# A nanobody against a GSKIP domain protein

The nanobody covers a mostly helical surface of a GSKIP domain-containing protein from butterflies (Papilionoidea), where hydrophobic side chains lie among charged and polar ones. All structures and binding effects here are a model's best guesses, not measurements.

Target: MSEQVLDQNTWPKEAEAAINDIKKHVKTACISTALKNTNQCVYLNLTTLEDLNYCIEMSAAGFRVVGRKYDDTNLATIENMNYETPYALLNSISQKYRESFGGELMNKLLDLAKKTDG

Starting nanobody: QVQLQESGGGLVQAGGSLRLSCAASGSDSRINVMGWYRQAPGKQRELVAAITELGKASYANSVKGRFTISRDNAANTVYLQMNSLKPEDTAVYYCNVFEAEDLPDIEQYWGQGTQVTVSS

Predicted starting complex, target first:
């Protein structure tokens, strides 16, 4: 089992990778420019397909909602739910994310069935 | 490792009904799509119906209006209600599920199949 040690310089790169993985299933996802990243975490601003805004903390503990507005950490002291992946977080907070991803997978299945049926 | 247990197949007269069930176990993840395929003797396996986590369903043209797929997410169970059955619906019906967090890393699982036989 390997461990990755992330720091102030590498957290933004990991955040960009996470953003790229989810961006087609949200309206907006970007790294916060107002909240400085540290050796321990980076902050993301996210707008769901429902038009709901979130500020997300990404750290070694995972992904955590820390605010319900961009660049807002008001929930950081009371919110303790960490998700292992950005997908798990979005599955919890965005019904339209769940259907968007499921629809993409369904389309892939239908394309495969089309090839076998002719 | 996901395991699938199908039930509900059998012999039925044309015009009759059957309800297939398939329970998935051994998954710690959400199951994104659940579905049913069938294979008649001498034919290729074909998609019958599939359903997303939130209930969006797709059907093969040959079963539209007669079959209804549904799922119980709490039980990780998919159902196929088959009404107005015809002899050409005779086949082995296979449960199929997909797990994915990202499309390149799709995990697909198949049941053992359950025989449906529709007599004239």
């Amino acid at each position: 089992m390997s461990e990755q040690v992330l720091d102030q310089n590498t957290w933004p790169k990991e955040a960009e990778a996470a953003i790229n993985d989810i961006k087609k299933h949200v309206k907006t996802a970007c790294i916060s420019t107002a909240l400085k990243n540290t050796n321990q975490c980076v902050y993301l601003n996210l707008t769901t397909l429902e038009d709901l805004n979130y500020c997300i903390e990404m750290s070694a503990a995972g992904f955590r909602v820390v605010g319900r507005k961009y660049d807002d950490t008001n929930l950081a002291t009371i919110e303790n739910m960490n998700y292992e992946t950005p997908y798990a977080l979005l599955n919890s907070i965005s019904q339209k994310y769940r259907e968007s991803f499921g629809g993409e997978l369904m389309n892939k299945l239908l394309d495969l069935a089309k090839k076998t049926d002719g | 490792q996901v395991q699938l247990q199908e039930s509900g197949g059998g012999l039925v007269q044309a015009g009759g009904s059957l309800r297939l069930s398939c329970a998935a176990s051994g998954s710690d993840s959400r199951i994104n799509v659940m579905g049913w395929y069938r294979q008649a003797p001498g034919k290729q396996r074909e998609l019958v119906a599939a359903i997303t986590e939130l209930g969006k369903a797709s059907y093969a043209n040959s079963v539209k209006g007669r079959f209804t797929i549904s799922r119980d997410n709490a039980a990780n169970t998919v159902y196929l209600q088959m009404n107005s059955l015809k002899p050409e619906d005779t086949a082995v019906y296979y449960c199929n599920v997909f797990e994915a967090e990202d499309l390149p890393d799709i995990e697909q699982y198949w049941g053992q199949g359950t025989q449906v036989t529709v007599s004239s």

Numbering is sequential along each chain, not by an antibody scheme. Every swap is in the nanobody, and each variant is built on and compared with the reference, the best design so far.

## 1. F98L

F98, in CDR3, packs against target L105 and L109. With leucine, predicted affinity is higher, and this variant becomes the reference. L98 keeps both partners, while nanobody D102 gains a hydrogen bond to target T85. A smaller side chain may fit better against the two leucines.

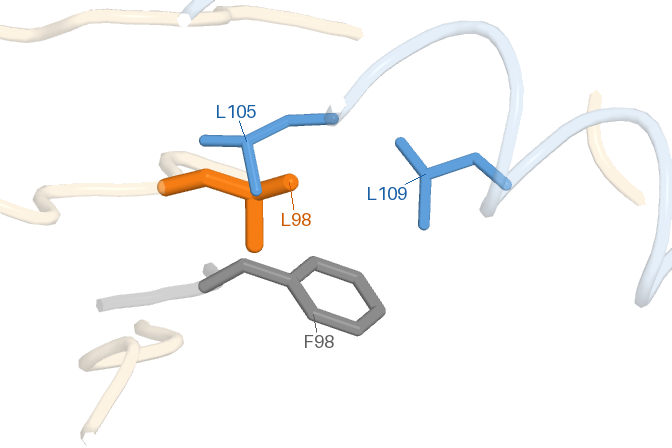
F98L beside target L105 and L109, with the old side chain gray, the new one orange and target residues blue. Each close-up shows one of several predicted models, with close polar atoms joined by dashes; a bond that most other predictions lack is treated as absent in the text.

## 2. L54N and L103W

L54, in CDR2, touches target Q95 and E99, with a backbone hydrogen bond to E99. L103, in CDR3, rests on target Y87 and F101. Predicted binding is sharply reduced, and both swaps are dropped. No reliable pose emerges; lost hydrophobic packing at 54 or excess bulk at 103 could be responsible.

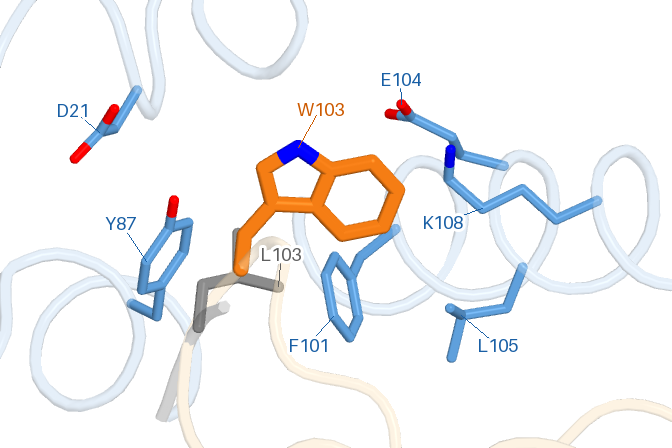
L103W with target D21, Y87, F101, E104, L105 and K108.

## 3. R30I and T52I

R30, in CDR1, lies against target R98 despite their like charges. T52, in CDR2, hydrogen-bonds to target E99 and touches M106. The pair is predicted to destabilize the complex and is not kept. I30 meets target N91 and I52 meets G102 and M106, but both CDR2 hydrogen bonds to E99 disappear. Neither swap can be blamed separately.

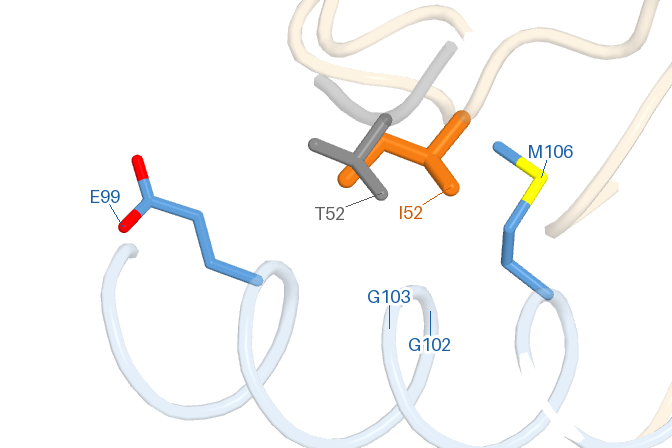
T52I with target E99, G102, G103 and M106.

## 4. R30L

R30, next to target R98, now changes alone. Leucine is expected to hurt, so arginine stays. The pose is too uncertain to assign contacts, but a hydrophobic side chain may suit this polar edge poorly, even though it removes a like charge.

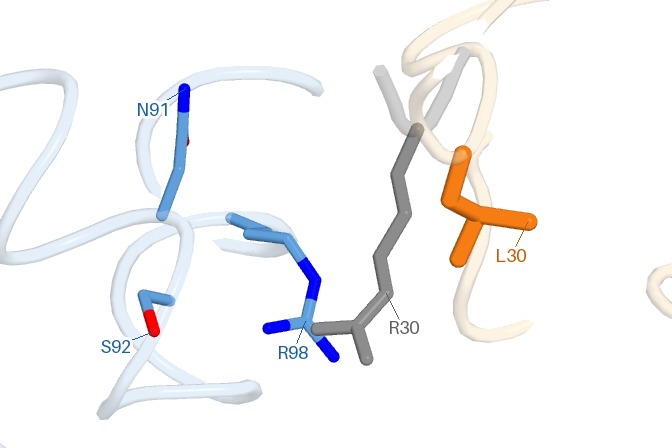
R30L near target N91, S92 and R98, with the variant laid onto the earlier pose.

## 5. S58V

S58, in CDR2, touches target M106 and L110. Predicted binding is essentially unchanged, and serine remains. Valine meets the same two residues, so its extra hydrophobic surface apparently adds little.

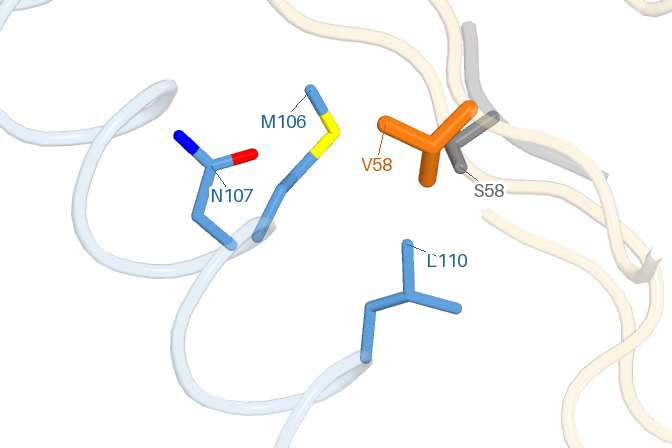
S58V with target M106, N107 and L110.

## 6. L54I and E101D

L54 sits on target Q95 and E99, while E101, in CDR3, only grazes target T85, Y87, A88 and N91. Predicted affinity is lower, and the reference stands. Both swaps are conservative, yet the model finds no dependable pose, leaving the cause unresolved.

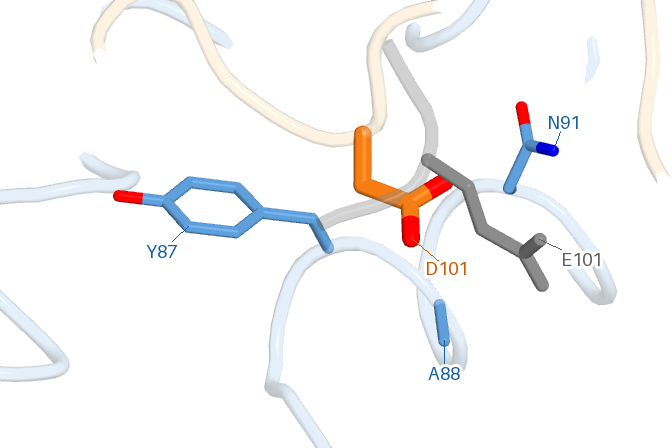
E101D with target Y87, A88 and N91.

## 7. D102R and L103M

In CDR3, D102 hydrogen-bonds to target T85, and L103 packs against Y87 and F101. Together the swaps are predicted to strengthen binding, giving a new reference. R102 lies on target Y87, M103 spans F101, E104, L105 and K108, and nanobody E101 takes over the bond to T85. A positive charge near target D21 and a flexible methionine could each contribute.

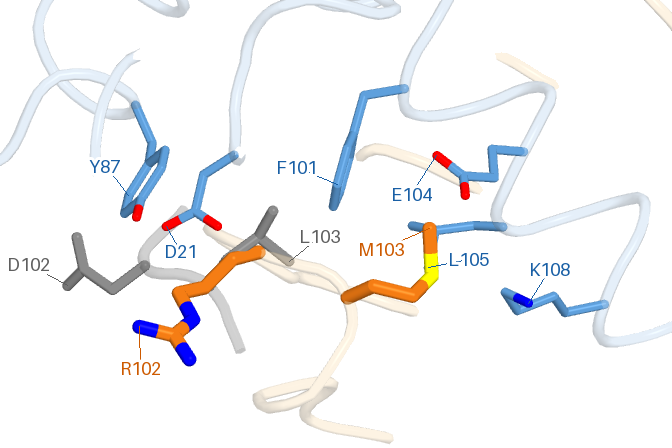
D102R and L103M with target D21, Y87, F101, E104, L105 and K108, the old binder laid onto the new pose.

## 8. I31N

I31, in CDR1, has no consistent target contact. Asparagine is predicted to stabilize the complex and is carried forward. N31 touches target F101 as nanobody N32 lets go of F101 and L105. Nanobody V33 and A50 reach target L109, and Y37 reaches A113, suggesting that the benefit comes partly from reseating the binder.

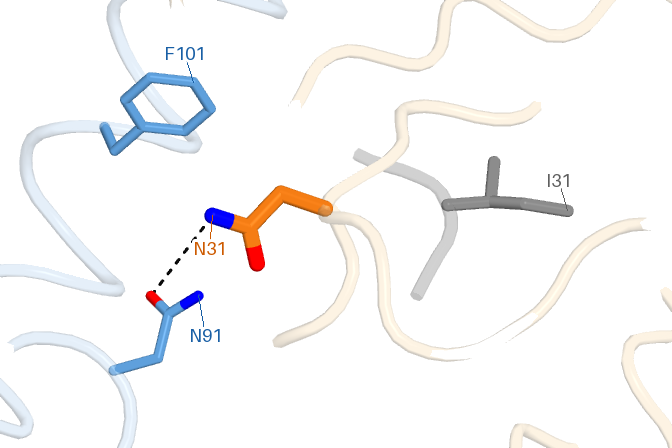
I31N with target N91 and F101, the old binder laid onto the new pose.

## 9. I51L

I51, in CDR2, barely reaches target M106. The swap makes no clear difference to predicted binding and is set aside. Leucine is equally distant, so this position probably contributes little directly.

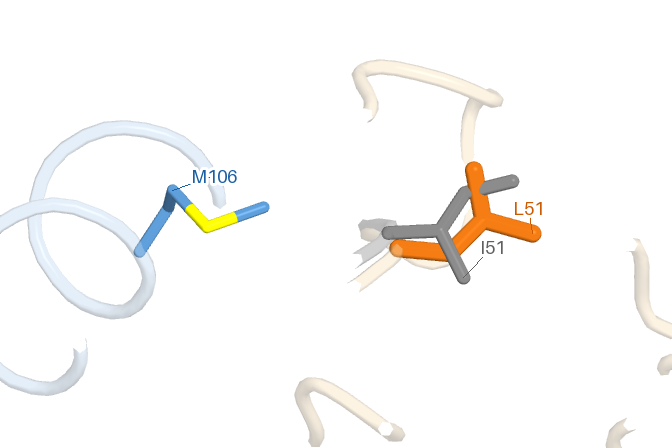
I51L near target M106.

## 10. R30S

In the current reference, R30 has no lasting target contact. Predicted affinity stays about level with serine, and R30 is retained. S30 just brushes target N91. A small polar residue seems acceptable here, whereas leucine fared worse in an earlier reference.

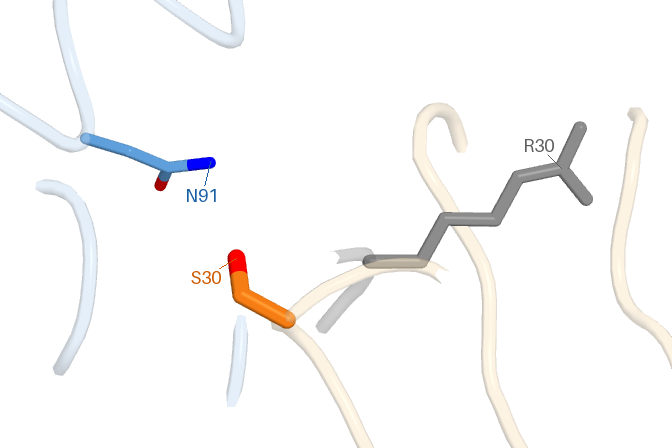
R30S near target N91.

## 11. R102N and M103Y

R102 forms a salt bridge with target D21, and both packs on and hydrogen-bonds to Y87. M103 touches target F101, E104 and L105. This variant is predicted to weaken binding and is discarded. N102 holds no steady contact, Y103 lies against target D21, Y87 and F101, and nanobody E101 loses T85 and Y87. The missing salt bridge and the aromatic bulk are both plausible causes.

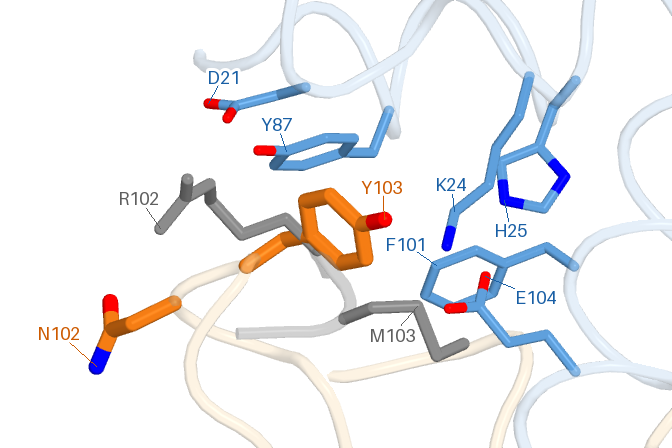
R102N and M103Y with target D21, K24, H25, Y87, F101 and E104, the old binder laid onto the new pose.

## 12. L54V

L54 now rests on target R98 and E99. Valine leaves predicted binding much the same and is not adopted. The shorter side chain keeps only E99, which suggests that the R98 contact is dispensable.

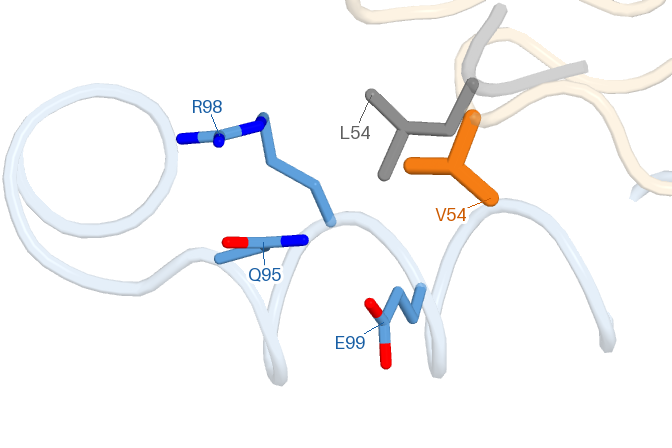
L54V with target Q95, R98 and E99.

## 13. T52I

T52 touches target M106 and, in this reference, makes no hydrogen bond to E99. Predicted binding is improved, and isoleucine joins the reference. I52 covers target G102 and M106, while nanobody R30 settles on N91 and R98 and N31 leaves F101. Glycine likely leaves room for a larger hydrophobic neighbor. In variant 3, the same swap came with R30I and had a hydrogen bond to lose, either of which may explain the difference.

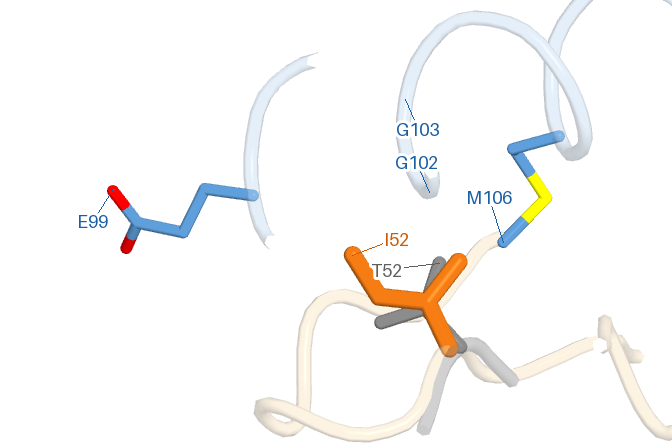
T52I with target E99, G102, G103 and M106.

## 14. S58Y

S58 contacts only target M106 here. Tyrosine is expected neither to help nor to hurt, so serine stays. Y58 adds target L110, but nanobody A50 loses L109 and L98 loses L112, perhaps offsetting the gain.

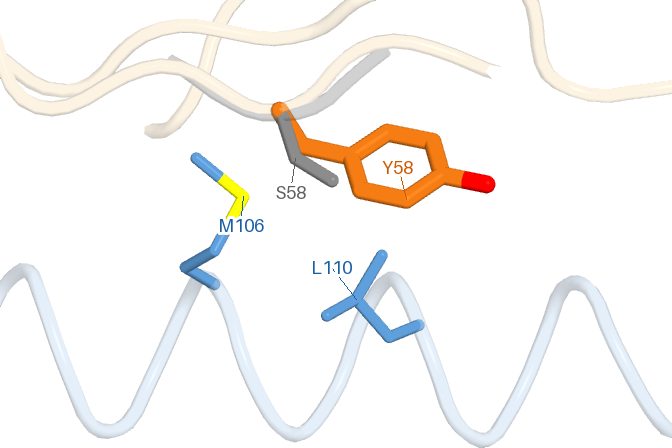
S58Y with target M106 and L110.

## 15. A100G

A100, in CDR3, lightly touches target F101 and L105. Predicted affinity holds roughly steady, and the reference is unchanged. Glycine still skims F101, and the lost methyl group evidently matters little.

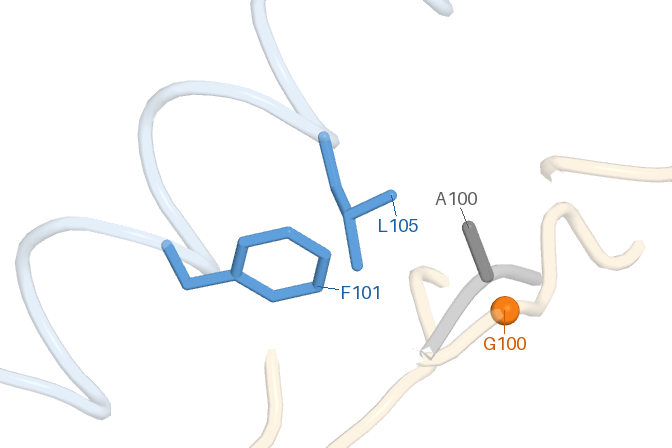
A100G near target F101 and L105.

## 16. S29F and K56S

S29, in CDR1, has no regular partner, and K56, in CDR2, hardly touches target M106. Predicted binding is reduced, and neither swap is kept. The new residues engage the target no more than the old, so their contacts do not explain the result. Elsewhere, nanobody R30, L98 and E101 each lose a packing contact.

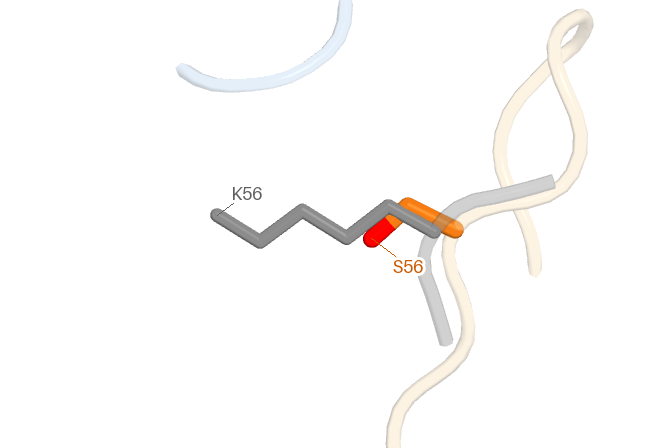
K56S, with no target residue close enough to draw.

## 17. A50W and E101Q

A50, in CDR2, packs against target M106 and L109. E101 hydrogen-bonds to target T85 and touches Y87. The combination is expected to hurt and is dropped. W50 adds target L110, but nanobody V33 and S58 lose M106, and Q101 only brushes target Y87 and F101. Crowding by tryptophan, the lost hydrogen bond, or both may be at fault.

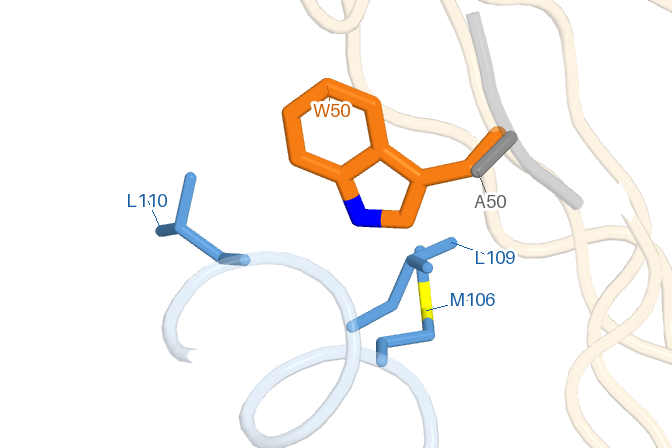
A50W with target M106, L109 and L110.

## The final design

The best design is variant 13, carrying I31N, T52I, F98L, D102R and L103M. Its predicted affinity is far higher than at the start, and its interface is modelled with confidence.

Final nanobody: QVQLQESGGGLVQAGGSLRLSCAASGSDSRNNVMGWYRQAPGKQRELVAAIIELGKASYANSVKGRFTISRDNAANTVYLQMNSLKPEDTAVYYCNVLEAERMPDIEQYWGQGTQVTVSS

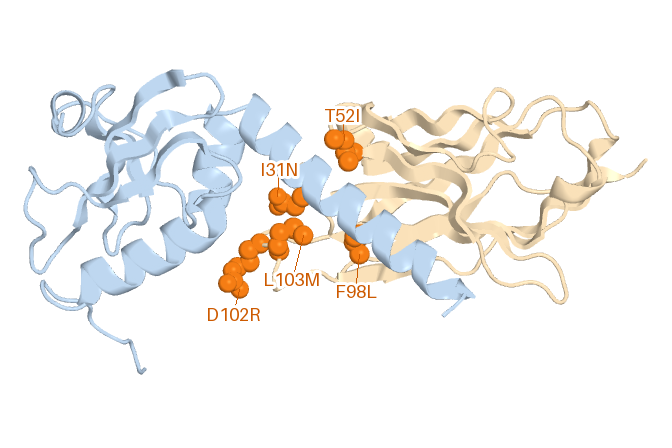
The final complex, with the target pale blue, the binder pale orange and changed side chains as orange spheres.

## What this target wants

The predictions favor aliphatic side chains along the target helix face formed by G102, L105, M106, L109, L112 and A113. Nanobody V33, L47, A50, I52, L98, M103 and I106 cover it, joined by framework Y37. Leucine at 98 and isoleucine at 52 each have support from a single swap, while R102 and M103 are supported only as a pair.

Around this core, the predictions favor polar partners. Nanobody R102 forms a salt bridge with target D21, and E53 with target R98. Nanobody E101 hydrogen-bonds to target T85, and N31 to target N91. Positions 51, 54, 58 and 100 tolerate the single swaps tried, without predicted gain.

The predictions argue against hydrophobic residues at 30. Aromatics at 29, 50 or 103 and replacements for E101 also warrant caution, though each was tried only alongside another swap.